The target is a bacterial KANL3/Tex30 alpha/beta hydrolase-like domain-containing protein, possibly just one domain of it.

Target sequence: MTSQAQAASPFPGVRGLVFLGFPLHPAGRPSDERGKHLFEVKIPMLFLQGTRDDLANQQLLKALCERIGGCAALKLFQDADHSFHVPARTGRKDAEVRVELLDALADWIHVAISGNRVQTG

Starting nanobody (VHH), numbered sequentially rather than by an antibody scheme: QVQLVESGGGLVQPGGSLRLSCAASGFTFSDYSMNWYRQVPGQGLEWVTSIATDGGTKYADSVKGRFTVSRDNPKSTVSLQMNSLKPEDTGVYYCMAQTLSYYANFHWGQGTQVTVSS

Predicted complex (target, then binder):
Amino acid sequence: MTSQAQAASPFPGVRGLVFLGFPLHPAGRPSDERGKHLFEVKIPMLFLQGTRDDLANQQLLKALCERIGGCAALKLFQDADHSFHVPARTGRKDAEVRVELLDALADWIHVAISGNRVQTG
Amino acid sequence: QVQLVESGGGLVQPGGSLRLSCAASGFTFSDYSMNWYRQVPGQGLEWVTSIATDGGTKYADSVKGRFTVSRDNPKSTVSLQMNSLKPEDTGVYYCMAQTLSYYANFHWGQGTQVTVSS
Repeated sequence: MTSQAQAASPFPGVRGLVFLGFPLHPAGRPSDERGKHLFEVKIPMLFLQGTRDDLANQQLLKALCERIGGCAALKLFQDADHSFHVPARTGRKDAEVRVELLDALADWIHVAISGNRVQTG
Repeated sequence: QVQLVESGGGLVQPGGSLRLSCAASGFTFSDYSMNWYRQVPGQGLEWVTSIATDGGTKYADSVKGRFTVSRDNPKSTVSLQMNSLKPEDTGVYYCMAQTLSYYANFHWGQGTQVTVSS
């Protein structure tokens, strides 16, 4: 999975959509038009997005997730671009960003999709 | 370390009221919007309400007019007043903190059971 929605659940026993770098608009042409269909989605959505992603103006993406509300969770990855690459000057490695991505996904799934695993005690 | 702890759940008759509370620690509470979700048997997780950092509120259609969310930043708490409760409000209620700042992130609470039954 990359930036496109997976309408069927990508996880066993769970329904949800994960966006790794949602392509909200073309580079240089900020717009939220591509996000309008997401208001019809009634299953959980997780947005994992780099702050340097040219395909998603950060303000527009945040506003979109705010308007969608509780079906959407957003985590931003500082200095990561659309491919989750970070500049060397940051001192971070792409592999570290990938670990952060997997951790964020696990945290979100743990509660939002599989409540029995976390909250029955 | 981040903690969100819900309380105030219980058994209540239809038409009754409950007040849920969520105590937060380990992060700058005023930077986070606060959300209530519920895990409804047979329907999965659904969003109930949100309260923004500036106090603005939003509600799911199913709870508008019956539920009121509020926050107390000095006490790092968010509350949910639930009135005119119905059997379909039964579920586990979760507090969720989300920031949309530079490092947008989210944290989940442990959940508290609400049962609306005759």

All structures and binding changes described here were predicted by computation, not observed in experiments.

The first variant carried Asn105→Asp in the binder's CDR3, and its predicted affinity was much higher. Asn105 had hydrogen-bonded to target Lys75, which lies in a strand. Aspartate, similar in shape but negatively charged, formed a salt bridge with that lysine and added a backbone-to-backbone hydrogen bond with target Leu74. The pose also shifted, and binder Trp108 came to rest against the target's own Trp108. Charge pairing probably drove the gain, perhaps helped by the new pose. This variant became the template.

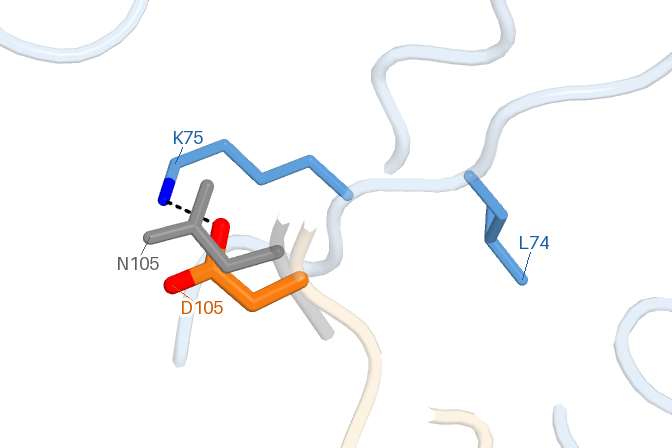
Asn105→Asp beside target Leu74 and Lys75, with the old side chain in gray, the new one in orange and target residues in blue. These views use one predicted model apiece and draw its polar contacts as dashes; the description keeps to bonds found in a majority of the models.

Ala52→Tyr in CDR2 and Leu100→Phe in CDR3 together improved the modelled interface. Ala52 had made no stable contact, and the tyrosine only grazed target Gly69 and Gly70. Leu100 had lain against target Glu66 and Leu74, whereas phenylalanine also reached Lys62 and Cys65. It made a backbone hydrogen bond to Lys62 as well, while binder Ser101 lost its own. The broader ring plausibly covered more of the surface between the target's helix and strand, though neither mutation was tested alone. Both were carried forward.

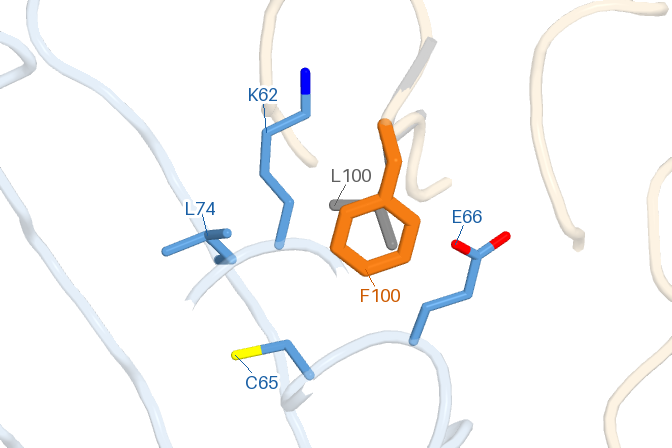
Leu100→Phe with target Lys62, Cys65, Glu66 and Leu74.

Ala104→Ser in CDR3 was predicted to be deleterious. Like alanine, serine sat against target Leu74 and Leu76 and paired its backbone with that of Leu76. Backbone hydrogen bonds even appeared elsewhere, from binder Gly44 to target Gly13 and from binder Ser101 to target Lys62. The contacts therefore did not explain the loss, although a polar hydroxyl may be costly to bury beside leucines. The template kept Ala104.

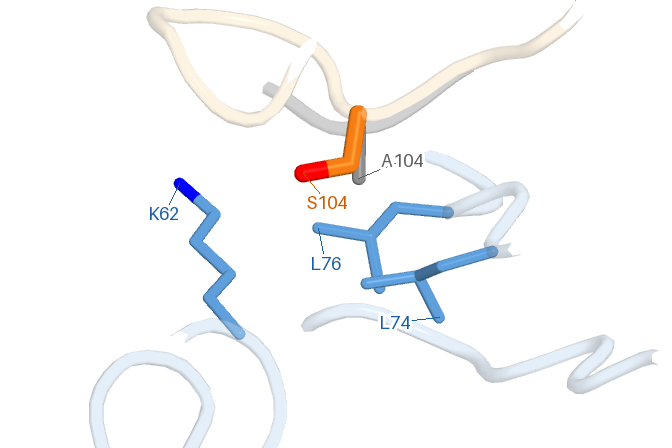
Ala104→Ser with target Lys62, Leu74 and Leu76.

With Gln98→Asn, Phe100→Leu, Tyr102→Ser and Ala104→Ser, all in CDR3, predicted affinity was much lower. Asn98 preserved the hydrogen bond to the backbone of target Leu74 and added contact with Ala73, while Ser102 touched the target only lightly. Leu100 lost both the packing and the hydrogen bond with target Lys62, although binder Ser101 regained a bond there. Binder Asp105 lost its backbone bond to target Leu74, and binder Phe106 came away from Ala73 and Leu74. A looser hold on helix and strand may have compounded the cost of Ser104.

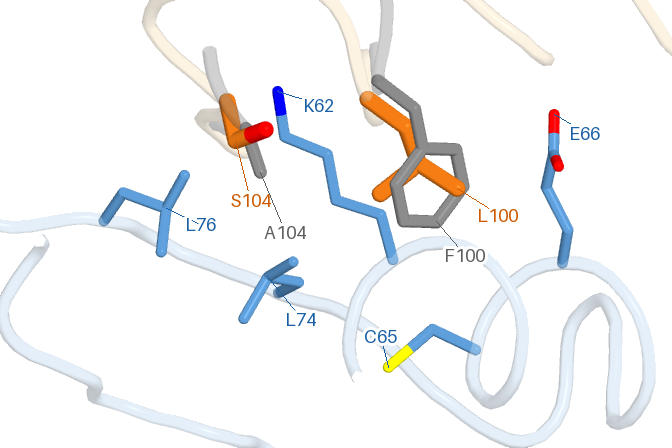
Phe100→Leu and Ala104→Ser with target Lys62, Cys65, Glu66, Leu74 and Leu76.

The next variant combined Ser50→Thr in CDR2 with Phe100→Pro, Tyr103→Leu and Phe106→Leu in CDR3, and was predicted to be strongly deleterious. It could not be placed reliably on the target, so only the old contacts offered clues. Ser50 and Tyr103 had been marginal, but Phe100 had spanned helix and strand, and Phe106 had covered target Leu46, Ala73, Leu74 and Lys75. Removing both rings, while constraining the loop with proline, may have been too disruptive.

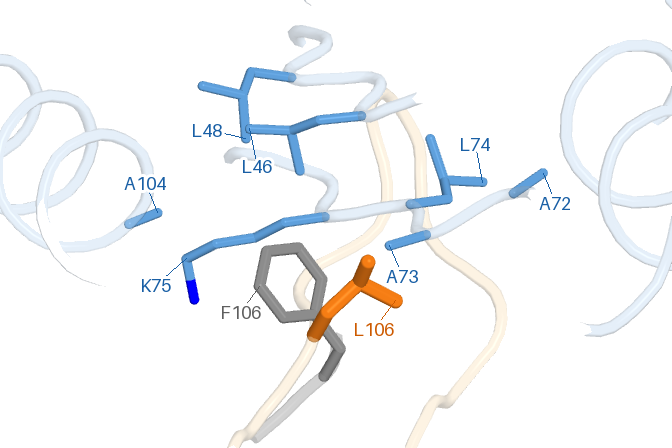
Phe106→Leu, laid onto the template's pose, with target Leu46, Leu48 and Ala72 through Lys75.

Gln98→Ser alone made the modelled interface deteriorate sharply, leaving no trustworthy pose. The binder's glutamine had hydrogen-bonded to the backbone of target Leu74. Serine can also form hydrogen bonds, but is probably too short to reach the strand from this position. Gln98 stayed in the template.

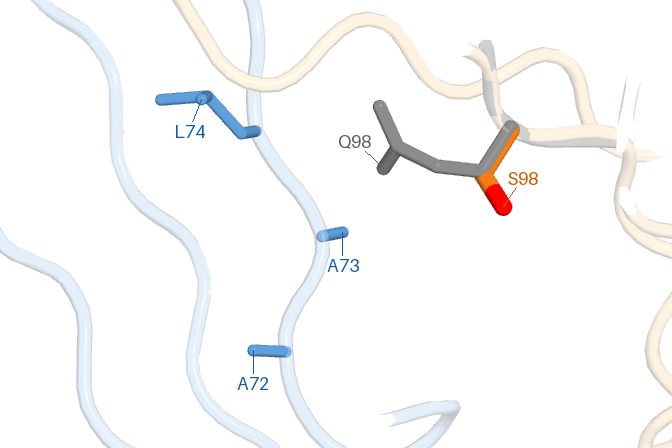
Gln98→Ser, laid onto the template's pose, with target Ala72, Ala73 and Leu74.

Asn35→Tyr in CDR1, Ser50→Arg and Lys58→Tyr in CDR2, and Phe106→Ser in CDR3 gave a far lower predicted affinity. The complex could not be modelled with confidence. Asn35 and Ser50 had skimmed target Gly70, and Lys58 had skimmed target Arg67. Larger side chains may have crowded the Gly70 loop, and serine could hardly replace the hydrophobic surface of Phe106, but these effects could not be separated.

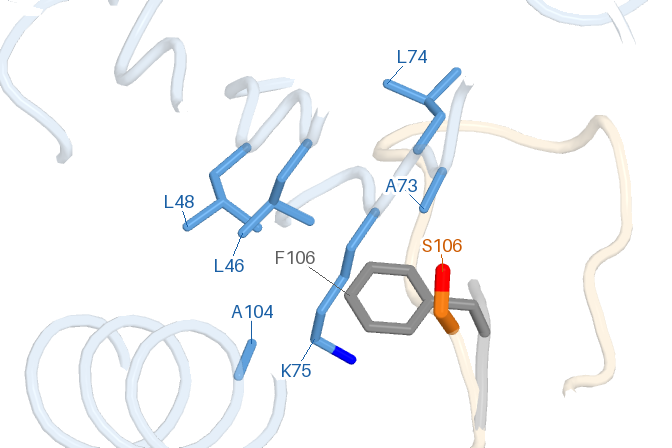
Phe106→Ser, laid onto the template's pose, with target Leu46, Leu48, Ala73, Leu74 and Lys75.

A variant with Phe100→Trp, Tyr102→Ser, Tyr103→Phe and Asp105→Asn was predicted to be deleterious. Trp100 covered the same target residues as phenylalanine but lacked the backbone hydrogen bond to Lys62. Ser102 remained peripheral, and Phe103 settled against target Gln78. Asn105 reduced the salt bridge with target Lys75 to an ordinary hydrogen bond. Since this reversed the earlier beneficial mutation, the lost charge was a likely contributor.

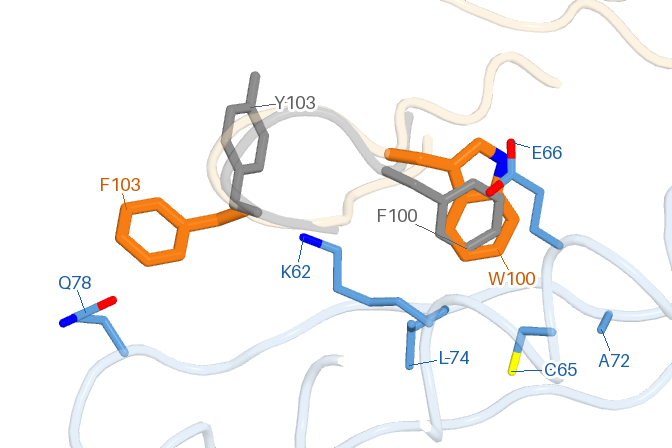
Phe100→Trp and Tyr103→Phe with target Lys62, Cys65, Glu66, Ala72, Leu74 and Gln78.

When Tyr102→Gly was paired with Ala104→Ser, the modelled interface deteriorated. Gly102 made a backbone hydrogen bond to target Lys62, which the tyrosine had only brushed, and binder Tyr103 gained a hydrogen bond to target Gln78. Ser104 again kept alanine's contacts. Having already been unfavorable alone, the serine was the more likely cause.

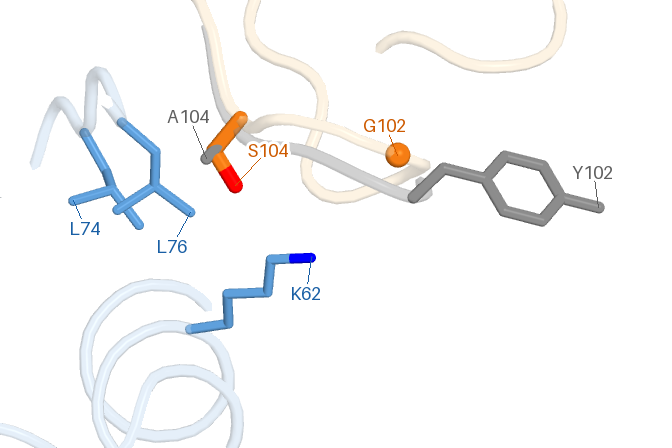
Ala104→Ser and Tyr102→Gly with target Lys62, Leu74 and Leu76.

On its own, Tyr102→Gly was predicted to be neutral. The faint contact between the tyrosine and target Lys62 again gave way to a backbone hydrogen bond. The ring thus seemed dispensable, which supported attributing the previous loss to Ser104. The template was left unchanged.

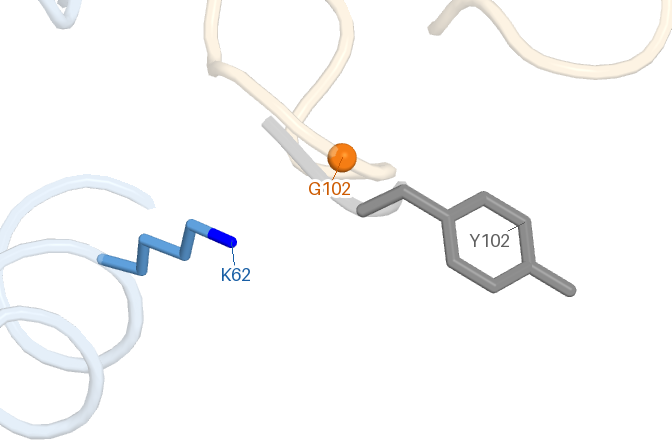
Tyr102→Gly with target Lys62.

Predicted affinity was higher for the combination of Thr53→Pro in CDR2 with Tyr102→Gly, Tyr103→Leu and Phe106→Ile in CDR3. Position 53 had no lasting target contact before or after, and Gly102 bonded to target Lys62 as before. Leu103 nestled against target Leu76 and Gln78, where tyrosine had only grazed Lys62 and Leu76. Ile106 retained just the Ala73 contact from phenylalanine's broad footprint, and binder Asp105 lost its backbone bond to target Leu74. Better packing at 103 may have outweighed these losses, but no variant isolated it. All four mutations entered the template.

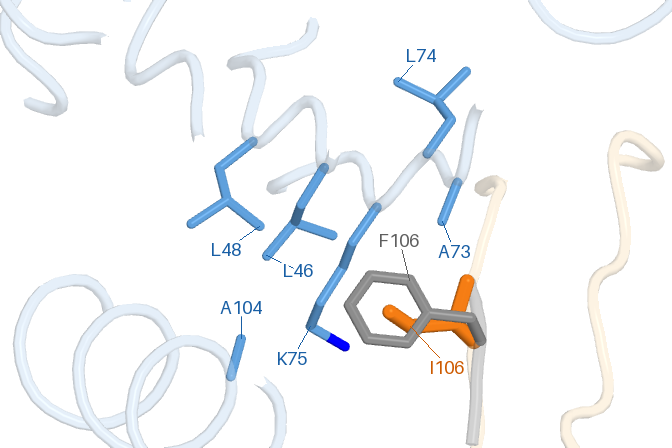
Phe106→Ile with target Leu46, Leu48, Ala73, Leu74 and Lys75.

Phe100→Ile, Gly102→Arg, Ala104→Arg and Ile106→Leu were jointly predicted to be highly deleterious, and no dependable pose emerged. The variant removed the ring at 100 and put a long, charged side chain where Ala104 had fitted against target Leu74 and Leu76. Both arginines would also have been near target Lys62, so crowding and charge repulsion were plausible causes.

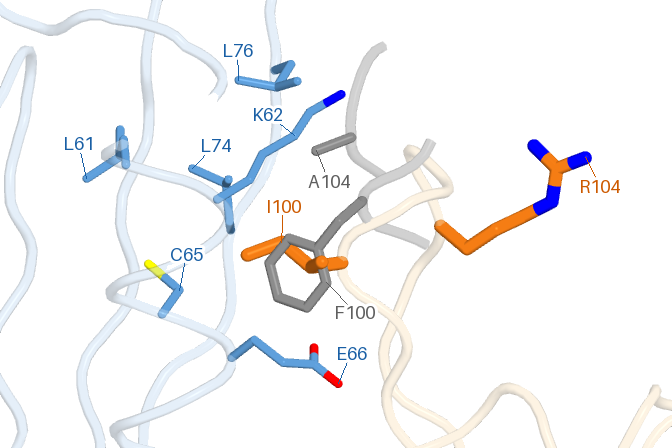
Phe100→Ile and Ala104→Arg, laid onto the template's pose, with target Leu61, Lys62, Cys65, Glu66, Leu74 and Leu76.

With Asn35→Ile and Ala104→Gly, the modelled interface deteriorated greatly. Ile35 pressed more closely on target Gly70 than asparagine had, and binder Ile106 gained contact with target Leu74. Gly104, however, only skimmed target Leu74, Lys75 and Leu76, and the backbone hydrogen bond with Leu76 passed to binder Leu103. Losing alanine's methyl group probably left a gap and loosened the loop, though Ile35 may have shared the responsibility.

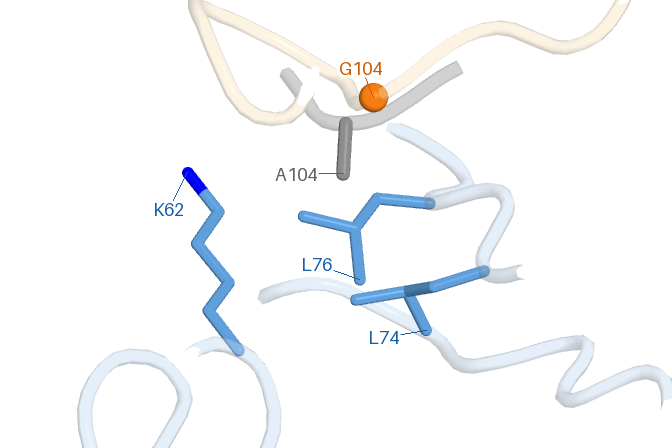
Ala104→Gly with target Lys62, Leu74 and Leu76.

Gly102→Trp lowered predicted affinity. The backbone hydrogen bond to target Lys62 persisted, and the large indole gained no packing partner. The contacts did not account for the decline, and bulk alone was an incomplete explanation because tyrosine had earlier matched glycine here. The template kept Gly102.

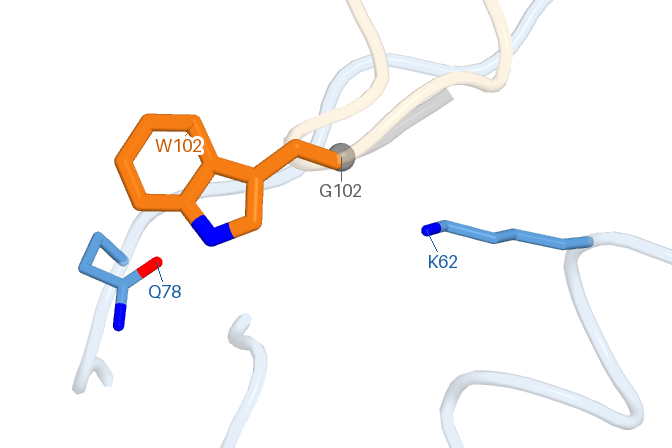
Gly102→Trp with target Lys62 and Gln78.

For Ala104→Tyr, predicted affinity was far lower. The tyrosine lay against target Lys62, Leu74 and Leu76, but the backbone pairing with Leu76 disappeared, as did the bonds from binder Phe100 and Gly102 to Lys62. New contacts from binder Gln39 to target Ser114, and from binder Ile106 to target Leu74 and Lys75, did not compensate. The ring apparently wedged CDR3 out of position at a site better suited to a methyl group.

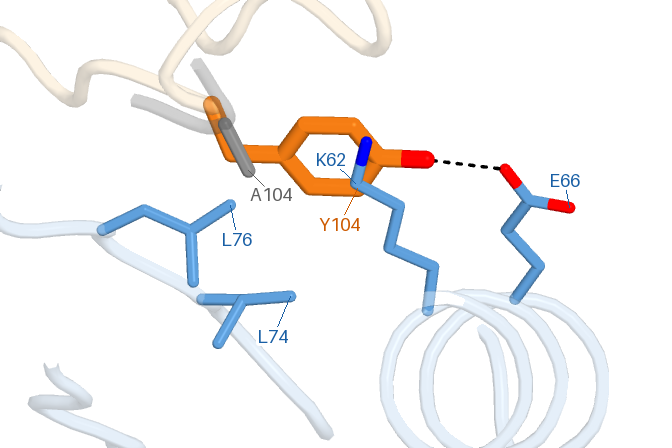
Ala104→Tyr with target Lys62, Glu66, Leu74 and Leu76.

Leu103→Ile was predicted to be neutral. Isoleucine rested on target Leu76 and Gln78 just as leucine had, suggesting that this site accepted an aliphatic side chain of that size with either branching pattern. Leu103 remained in the template.

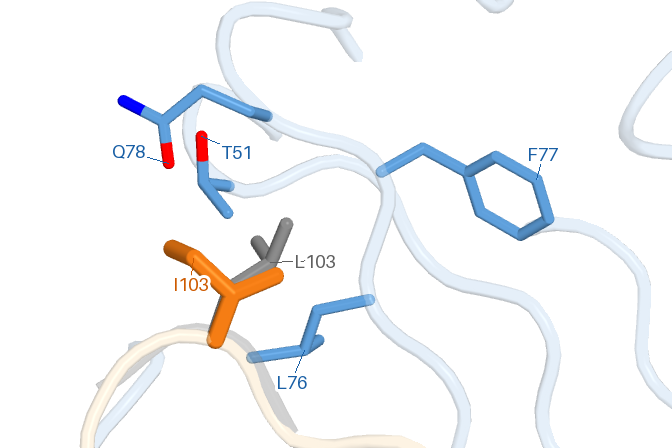
Leu103→Ile with target Thr51, Leu76, Phe77 and Gln78.

Introducing Tyr52→Phe, Phe100→Ser, Gly102→Ala and Asp105→Arg caused a large drop in predicted affinity, and the binding pose became uncertain. The changes at 52 and 102 were chemically mild. By contrast, Ser100 gave up the ring that had covered target Lys62, Cys65, Glu66 and Leu74, and Arg105 put a positive charge where aspartate had paired with target Lys75. Either could reasonably have undermined the interface.

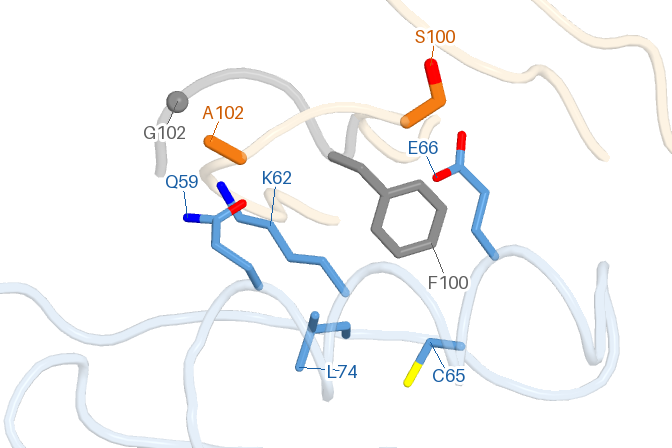
Phe100→Ser and Gly102→Ala, laid onto the template's pose, with target Gln59, Lys62, Cys65, Glu66 and Leu74.

The set Gln98→Asn, Phe100→Leu, Gly102→Tyr and Leu103→Asn was predicted to be severely deleterious, with no credible placement on the target. Tyr102 had been tolerated before, whereas Asn98 and Leu100 had already appeared together in a much poorer variant. Shortening both side chains while putting a polar residue at 103, beside target Leu76, probably weakened several attachments at once.

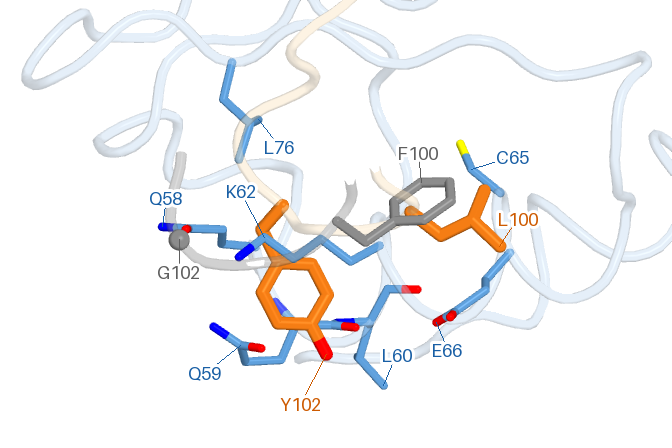
Phe100→Leu and Gly102→Tyr, laid onto the template's pose, with target Gln58, Gln59, Leu60, Lys62, Cys65, Glu66 and Leu76.

Gly102→Asp left predicted affinity essentially unchanged. Aspartate kept the backbone hydrogen bond to target Lys62 but formed no salt bridge with it. Unlike at 105, a negative charge near a lysine brought no benefit, perhaps because the side chains did not meet. The template retained glycine.

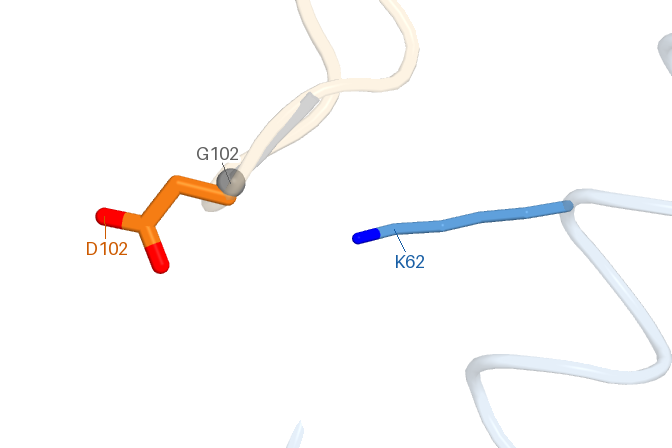
Gly102→Asp with target Lys62.

The best design overall was therefore the template carrying Ala52→Tyr, Thr53→Pro, Leu100→Phe, Tyr102→Gly, Tyr103→Leu, Asn105→Asp and Phe106→Ile. Its interface was modelled with confidence, and its predicted affinity was much higher than that of the starting nanobody.

Final sequence: QVQLVESGGGLVQPGGSLRLSCAASGFTFSDYSMNWYRQVPGQGLEWVTSIYPDGGTKYADSVKGRFTVSRDNPKSTVSLQMNSLKPEDTGVYYCMAQTFSGLADIHWGQGTQVTVSS

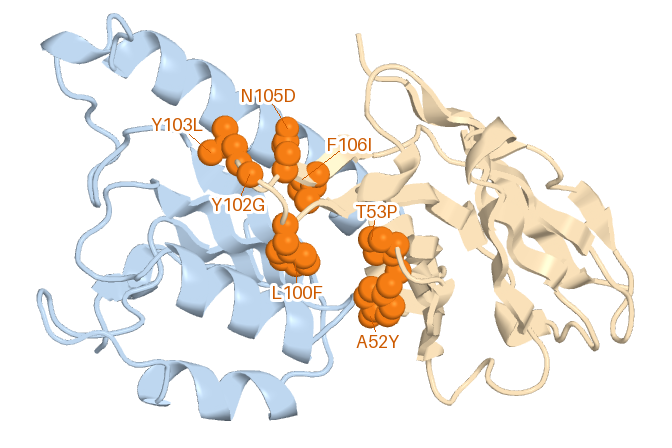
The final complex, with the target in pale blue, the binder in pale orange and side chains that differ from the start as orange spheres.

Overall, the predictions favored a CDR3 fitted closely along the target strand from Ala73 to Leu76. The clearest preferences in the binder were a negatively charged Asp105 to pair with target Lys75, a Gln98 able to reach the backbone of target Leu74, and a small, nonpolar Ala104 against target Leu74 and Leu76, with its backbone bonded to Leu76.

Supported less directly, because they arrived alongside other mutations, were Phe100 spanning target Lys62, Cys65, Glu66 and Leu74, leucine or isoleucine at 103 on target Leu76 and Gln78, and a hydrophobic residue at 106 over target Ala73. Position 102 accepted glycine, aspartate or tyrosine. The binder's framework completed the modelled interface, though it was never varied: Tyr37 and Trp47 met the target loop around Gly70, while Gln39, Leu45, Tyr94 and Trp108 met the helix around target Val111.

The predictions argued against serine at 98, tryptophan at 102, loss of the negative charge at 105, and polar or bulky residues at 104. Glycine at 104 and replacements for Phe100 also fared poorly, although only in combination with other mutations. Extra contacts elsewhere did not make up for disturbing the fit along the strand.